# Fitting a nanobody to a Rap1a immunity domain

This site posed a mixed chemical problem. Its helices presented leucine, alanine and aromatic side chains, which gain from being shielded from water. Beside them lay a glutamine, a glutamate and backbone polar groups, which are costly to bury without a partner. The target was a Rap1a immunity protein domain-containing protein from Sphingopyxis sp. RIFCSPHIGHO2_12_FULL_65_19, and the binder was a 112-residue nanobody.

Target sequence: MLAAALLVLPSSAHAEATGREFLQNIDKGGESAEVYKLALFAYSTGIGWAHSAMTNDGAAPAYCVPDTLSITADQVLSMVREAVKAQPELKELPAGLVVWAAYLYTFPCRP

Starting nanobody: EVQLVESGGGLVQAGGSLRLSCVASGIIRPRLLPAWYRQPPGNERDWVATIAGDGTFYADSVKGRFTVSRDNAKNTLYLQMNSLEPEDTATYYCWDFQNRIWGQGTLVTVSS

Here is the predicted structure of the unmutated complex.
């Protein structure tokens, strides 16, 4: 009963938190803000690994980060804020998708 | 170059249905965040629906009434609009987040 309740709660631990929830918690500051920033960075790391694996296997890239650029947790947050500023409804998506959208926004591939 | 062309708009009575299409040309890779927006007369553009990955996402005002879908083979994005209300009257735009382009828009007018 308790495990099912945790999976079905209104803001549900089962459901992935939205970009709105992440940004609101980061804006509050304090220790929890650092946890949410690290979580955004973890999303970016996972996306990067999957993207590189797919492109190394021949898939066309979804975004194009310059080879010489290292992206920090603060830069991921900045990218997310800029993407949401340009398209505010993105923050209603799951946080992982917002990070992915931030990469698409920040690093379009050129022909 | 990438171009988006919307179609399917028109005049419909309240309670009716319409299906909008947005054909993309010049695409060299799959669209990853295709979206519909609308601009009611005299108002700002509002988000309507987005496809992201395998998921579909909707503004609260259209949930349960509108369905976004796509056909990647035809590079076409669709918006099925059911149970239309006068408040749905707007010019509907297709948006391509990756290329930062809008279509020309298609007008939907819902009469009482």
């Amino acid at each position: 009963m308790l495990a099912a309740a945790l999976l079905v709660l209104p803001s549900s631990a089962h459901a992935e938190a939205t970009g709105r929830e992440f940004l609101q918690n980061i804006d509050k500051g304090g220790e929890s803000a650092e946890v949410y920033k690290l979580a955004l960075f973890a999303y970016s790391t996972g996306i990067g690994w999957a993207h590189s694996a797919m492109t190394n296997d021949g898939a066309a890239p979804a975004y194009c980060v310059p080879d010489t650029l290292s992206i920090t947790a603060d830069q991921v947050l900045s990218m997310v804020r800029e993407a949401v500023k340009a398209q505010p409804e993105l923050k209603e998506l799951p946080a992982g998708l917002v990070v992915w959208a931030a990469y698409l926004y920040t690093f379009p591939c050129r022909p | 170059e990438v171009q988006l062309v919307e179609s399917g708009g028109g005049l419909v009575q309240a309670g009716g249905s319409l299906r909008l299409s947005c054909v993309a040309s010049g695409i060299i890779r799959p669209r990853l965040l295709p979206a519909w927006y609308r601009q009611p007369p005299g108002n700002e553009r509002d988000w309507v629906a987005t496809i992201a990955g395998d998921g579909t996402f909707y503004a609260d005002s259209v949930k349960g009434r509108f369905t976004v879908s796509r056909d990647n083979a035809k590079n076409t994005l669709y918006l099925q609009m059911n149970s239309l209300e006068p408040e749905d009257t707007a010019t509907y735009y297709c948006w391509d987040f990756q290329n930062r382009i809008w279509g020309q828009g298609t007008l939907v007018t819902v009469s009482s």

All structures and binding changes here came from computational prediction, and none was observed in an experiment. Numbering runs sequentially along each chain and follows no antibody scheme. Each design was compared with the parent sequence, meaning the best one up to that point.

## CDR1 against the target's W100 and L104

The first design changed L to N at position 33 of CDR1, and the predicted effect was negative. The leucine had rested against the target's W100, A101 and L104, whereas the asparagine version could not be placed reliably on the target. An amide is similar in size but needs hydrogen bonds, which this greasy patch probably could not supply.

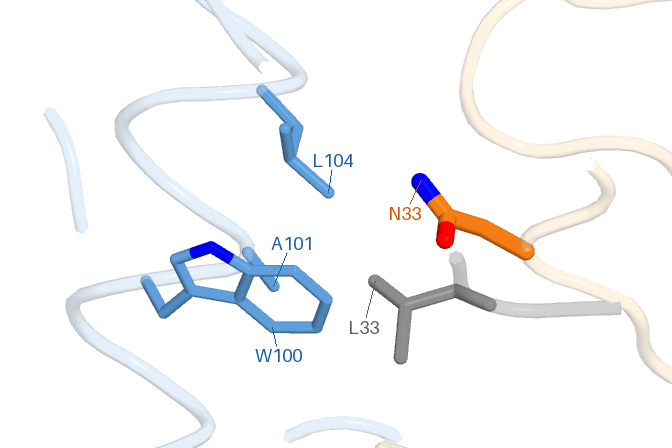
L to N at binder position 33, overlaid on the parent's pose near target W100, A101 and L104, with the old side chain gray, the new one orange and target residues blue. Throughout, dashed lines are the polar contacts of just the one model drawn; a bond that most other predictions lack is treated as absent in the text.

Next door, L to F at position 32 left predicted binding about the same. Leucine had contacted the target's A62, W100 and L104, and phenylalanine kept only W100 and L104. The binder's L33 also lost its contact with target W100, and the binder's W95 stopped packing against target Q87. Extra hydrophobic bulk apparently bought nothing.

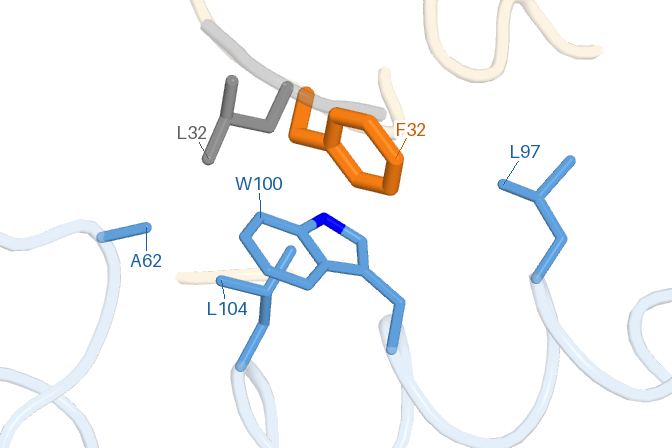
L to F at binder position 32, with target A62, L97, W100 and L104.

A design combining L to S at position 33 with Q to N at position 98, in CDR3, was predicted to bind more weakly. Its pose was uncertain. The binder's Q98 had only grazed the target's A62, L104 and P108, so replacing the well-packed leucine with a small polar residue was the likelier cause, although the edits were not separated.

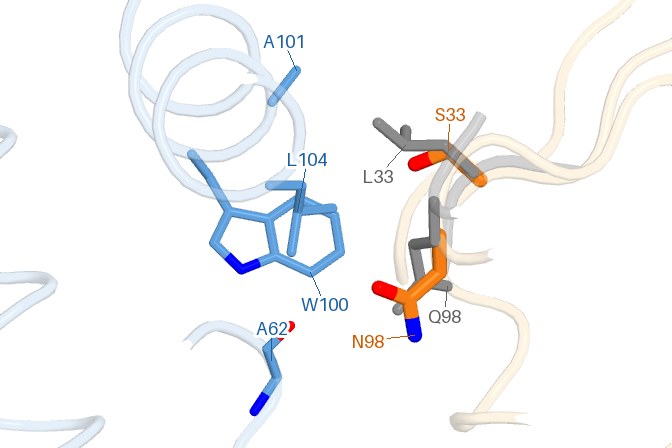
L to S at binder position 33 and Q to N at position 98, overlaid on the parent's pose near target A62, W100, A101 and L104.

## CDR3 and the edges of the interface

For R to V at position 100 of CDR3, the predicted effect was negative. The arginine had lain against the target's Y105 and hydrogen-bonded to its backbone. Valine has neither that reach nor a side-chain donor, and no dependable pose emerged.

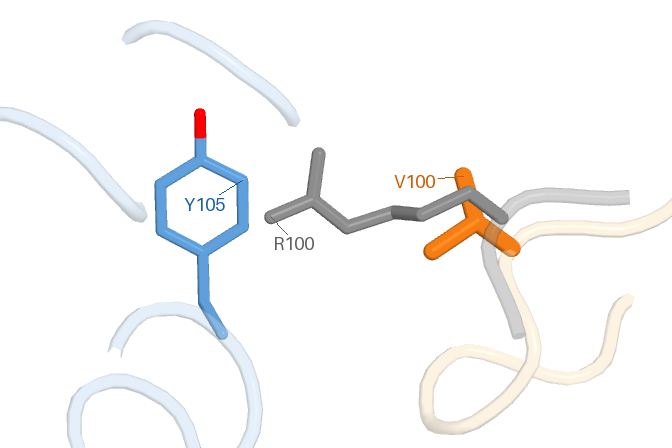
R to V at binder position 100, beside target Y105.

Back in CDR1, R to V at position 29 made no appreciable predicted difference. Arginine had brushed the target's P61, A62 and C109, and valine merely brushed target A60. This peripheral position seemed to contribute little with either residue.

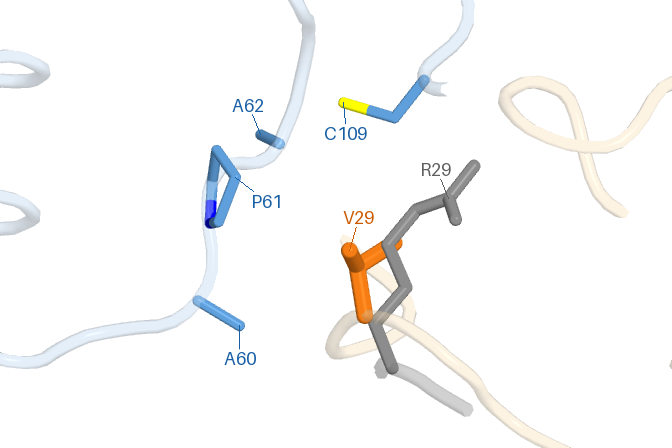
R to V at binder position 29, with target A60, P61, A62 and C109.

With R to I at position 100, the nanobody was predicted to bind more weakly. Isoleucine offered more hydrocarbon than valine, yet the binding arrangement was again unresolved. This suggested that arginine's length or polar tip mattered beside the target's Y105, and that a branched nonpolar group could not stand in for it.

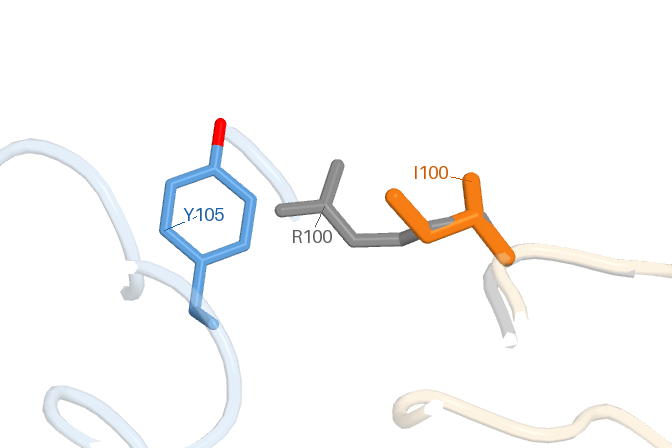
R to I at binder position 100, overlaid on the parent's pose beside target Y105.

Pairing W to D at position 95 with R to L at position 100 had a negative predicted effect. In the parent sequence, the CDR3 tryptophan both packed against and hydrogen-bonded to the target's Q87, while the arginine engaged target Y105. Aspartate lacks the broad ring and its NH donor, and leucine lacks arginine's polar end. No reliable pose remained, and either edit could have been responsible.

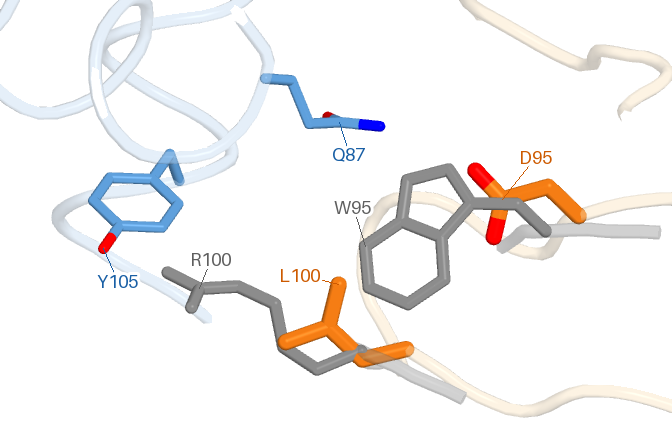
W to D at binder position 95 and R to L at position 100, with target Q87 and Y105.

Changing F to N at position 97 gave a design predicted to bind more weakly. This CDR3 phenylalanine had bridged the target's Q87, L90, A101, L104 and Y105. A short amide presumably left that largely nonpolar hollow underfilled, and the variant found no convincing placement.

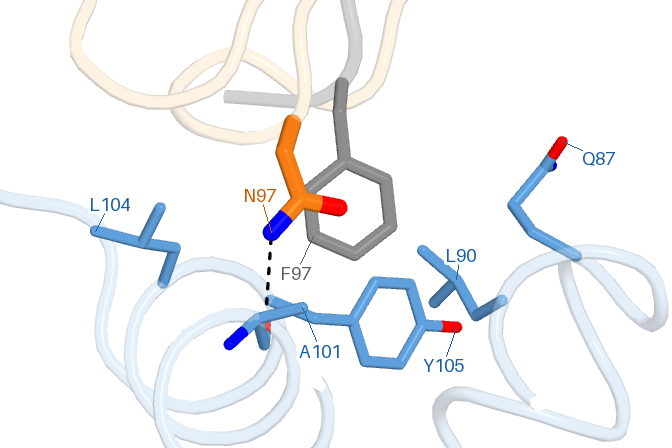
F to N at binder position 97, among target Q87, L90, A101, L104 and Y105.

The predicted effect of F to W at position 97, together with R to L at position 100, was negative. The phenylalanine's packing and the arginine's hold on target Y105 gave way to an uncertain pose. Tryptophan may have been too large, but other aliphatic replacements for the arginine had been unfavorable alone, so the ring could not be judged separately.

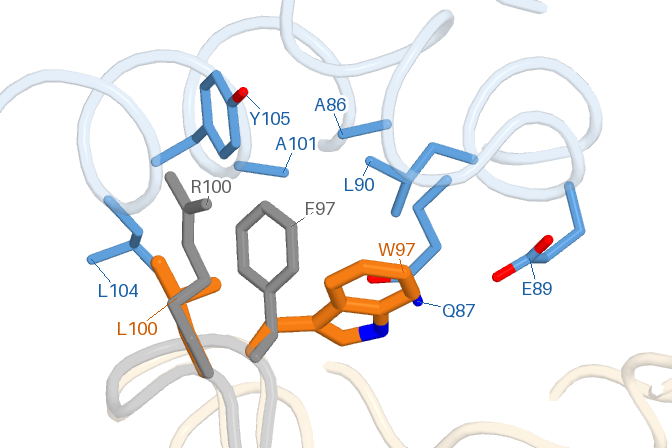
F to W at binder position 97 and R to L at position 100, overlaid on the parent's pose near target Q87, L90, A101, L104 and Y105.

## The base of CDR2 and the neighboring loops

The design with T to A at position 50, in CDR2, was predicted to bind far more tightly and became the parent sequence. Threonine had made no persistent target contact, and alanine only skimmed the target's L97, but the whole nanobody shifted. Its framework Y37 gained a hydrogen bond to the backbone of target E89, its W47 met target P94, and its A52 met target W100.

There were losses too: the binder's L33 left target W100 and L104, and the binder's R100 stopped packing on target Y105. The likely reading was that trimming a branched side chain let the surrounding surface seat better. A residue can thus influence an interface while hardly touching it.

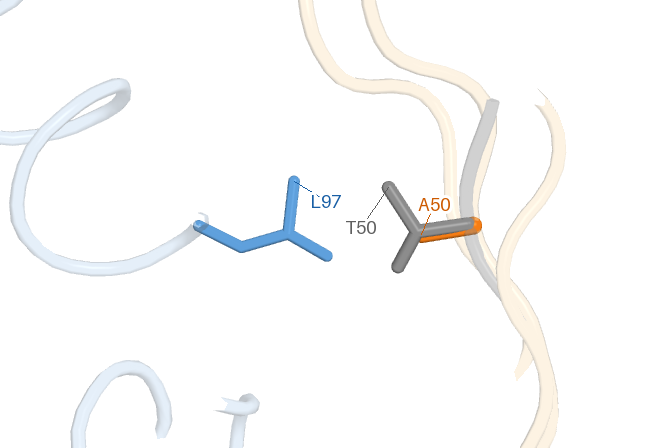
T to A at binder position 50 near target L97, with the earlier binder overlaid on the new pose.

On that background, L to Y at position 32 had a positive predicted effect and was carried forward. Tyrosine kept leucine's contacts with the target's A62 and L104 and added packing on target W100. It also hydrogen-bonded to the backbone of target P61, while its own backbone bonded to target W100. The binder's L33 regained target W100 as well.

A ring with a polar tip plausibly suited this boundary between helix and loop. However, phenylalanine had been tried in a different parent sequence, so the comparison did not isolate the hydroxyl.

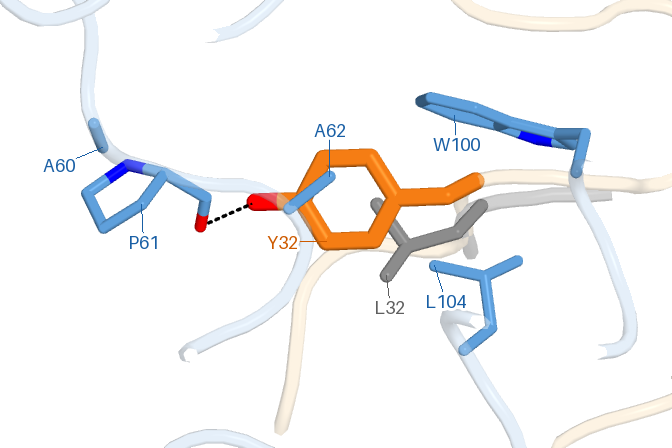
L to Y at binder position 32, with target A60, P61, A62, W100 and L104.

Replacing A with R at position 50 had a strongly negative predicted effect. Where alanine had scarcely reached the target, arginine formed a salt bridge with target E89 and packed on target L93. But the pose moved, and the binder's Y32 lost its hydrogen bonds to target P61 and W100. The binder's Y37 still bonded to target E89, though no longer to its backbone. The new ion pair apparently could not repay the disruption of fitting in a long side chain.

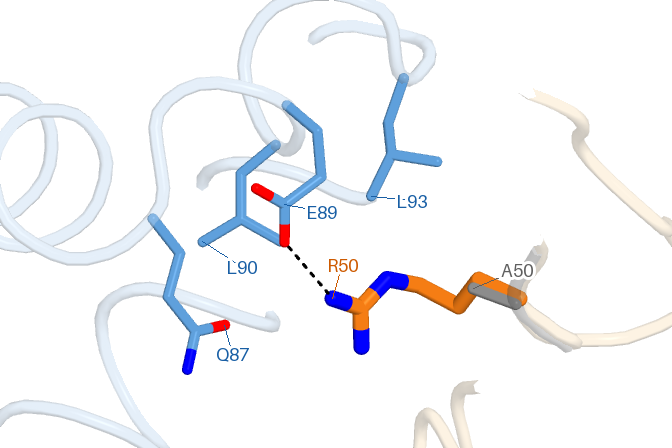
A to R at binder position 50 near target Q87, E89, L90 and L93, with the earlier binder overlaid on the new pose.

With R to N at position 29 and L to F at position 33, the design was predicted to bind much more weakly. Position 29 gave up a faint contact with target C109. Phenylalanine retained leucine's contacts with target W100 and A101 and added L93 and L104, while the binder's R31 reached target A60 and A62. Meanwhile, the binder's Y32 lost its hydrogen bonds and its packing on target A62. The bigger ring may have displaced its neighbor, although the edit at position 29 could also have reshaped the loop.

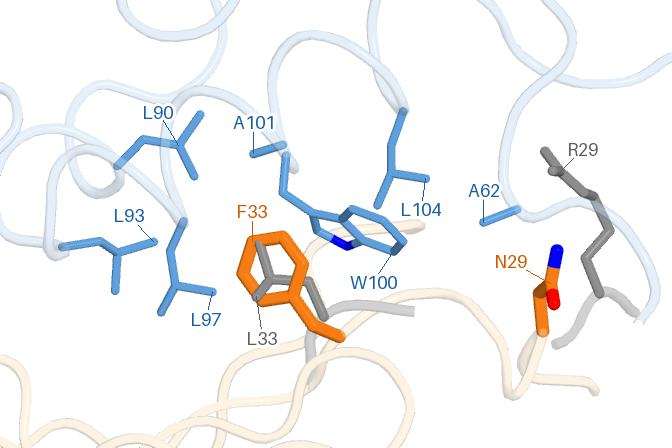
R to N at binder position 29 and L to F at position 33, with target A62, L93, W100, A101 and L104.

For F to S at position 97, the predicted effect was large and negative. Phenylalanine had still occupied the hollow lined by target Q87, L90, A101, L104 and Y105, with its backbone hydrogen-bonded to Q87. Serine left the complex without a trustworthy pose. As with asparagine, the missing nonpolar bulk was the probable reason.

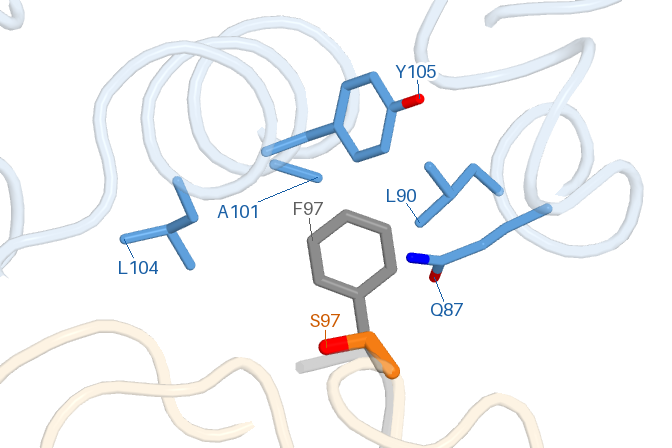
F to S at binder position 97, among target Q87, L90, A101, L104 and Y105.

An edit of A to Y at position 50 was predicted to make the nanobody bind far more weakly. Unlike alanine, tyrosine hydrogen-bonded to the target's Q87 and packed on its E89 and L90. The pose shifted and other contacts appeared, but the binder's Y32 lost its bonds to target P61 and W100, and the binder's Y37 lost the backbone of target E89. Arginine and tyrosine broke the same bonds despite their different chemistry, which pointed to size as the problem.

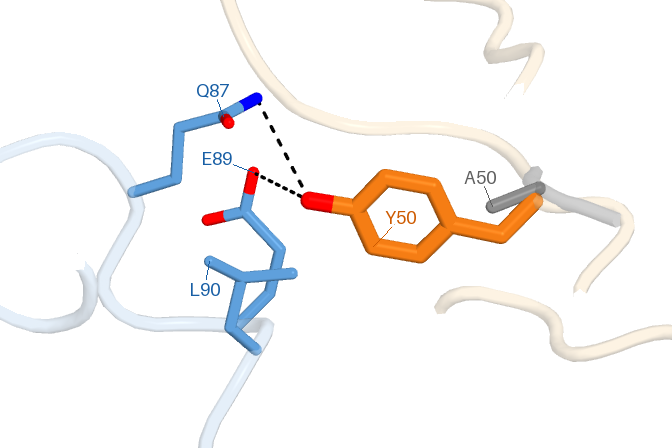
A to Y at binder position 50 near target Q87, E89 and L90, with the earlier binder overlaid on the new pose.

## The CDR2 loop over the target's L97 and W100

A design carrying P to L at position 34, in CDR1, and G to L at position 53, in CDR2, was predicted to bind more tightly. Both edits entered the parent sequence. Glycine had only just reached the target's W100, whereas leucine packed against both W100 and M54. Position 34 had no lasting target contact before or after, though removing proline could have altered the loop.

Elsewhere, the binder's L33 traded target W100 for L93, and the binder's Q98 settled against target L104. The binder's Y32 lost its bond to target P61, so that bond was evidently dispensable here. Added hydrophobic cover at position 53 was a plausible source of the gain, but neither edit was tested alone.

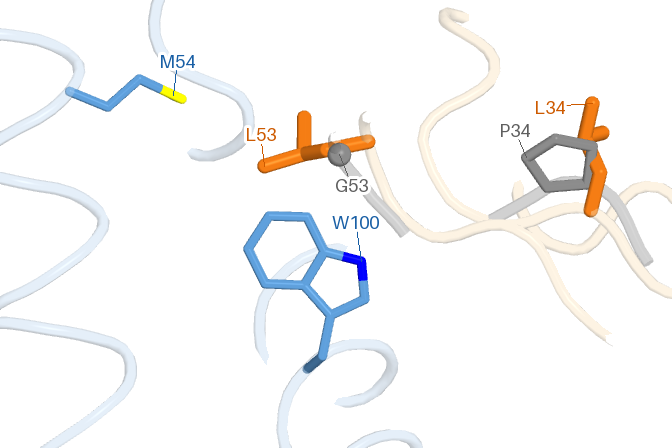
P to L at binder position 34 and G to L at position 53, with target M54 and W100.

The predicted effect of A to P at position 52 plus F to A at position 57 was negative. Alanine 52 had packed on the target's W100, while proline packed on target L97 and made a backbone hydrogen bond to W100. At position 57, phenylalanine's packing on target L97 dwindled to a slight touch. Lost aromatic cover, proline's backbone constraint or both may have been to blame.

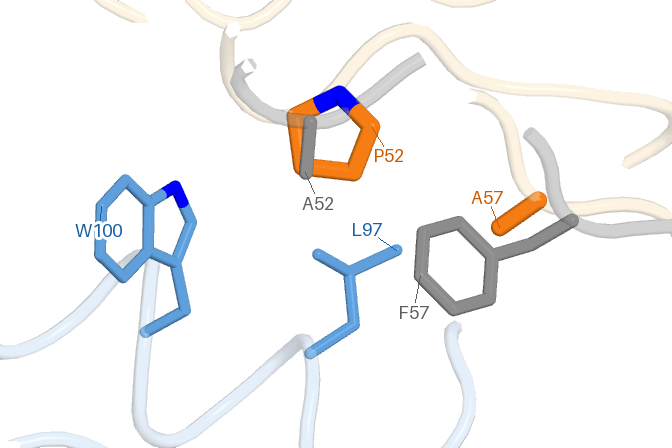
A to P at binder position 52 and F to A at position 57, with target L97 and W100.

## What the predictions favored at this site

The best design carried L to Y at position 32, P to L at 34, T to A at 50 and G to L at 53. It had a confidently modelled interface and was predicted to bind far more tightly than the starting nanobody.

Final nanobody: EVQLVESGGGLVQAGGSLRLSCVASGIIRPRYLLAWYRQPPGNERDWVAAIALDGTFYADSVKGRFTVSRDNAKNTLYLQMNSLEPEDTATYYCWDFQNRIWGQGTLVTVSS

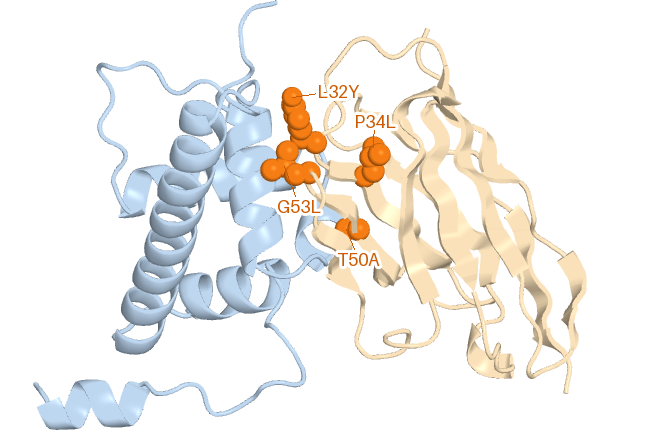
The final complex, with the target pale blue, the binder pale orange and side chains that differ from the start as orange spheres.

The predictions favored a nonpolar center in the binder: phenylalanine at 97 in the hollow around target L90, A101, L104 and Y105, and leucine at 33 against target L93 and A101. Around it, they favored tyrosine at 32 beside target A62, W100 and L104, arginine at 100 beside target Q87 and Y105, and a small residue at 50.

With support only from paired edits, they also favored the binder's W95 on target Q87, its L53 on target M54 and W100 (alongside L34), and its A52 and F57 over target W100 and L97. The framework's Y37 and W47 covered the target's E89, L93 and P94 but were never varied.

The predictions argued against small polar residues at binder positions 33 and 97, aliphatic replacements at 100 and, less certainly, a larger ring at 33. They strongly disfavored bulk at 50, where even a new salt bridge or hydrogen bond came with a poorer predicted fit overall.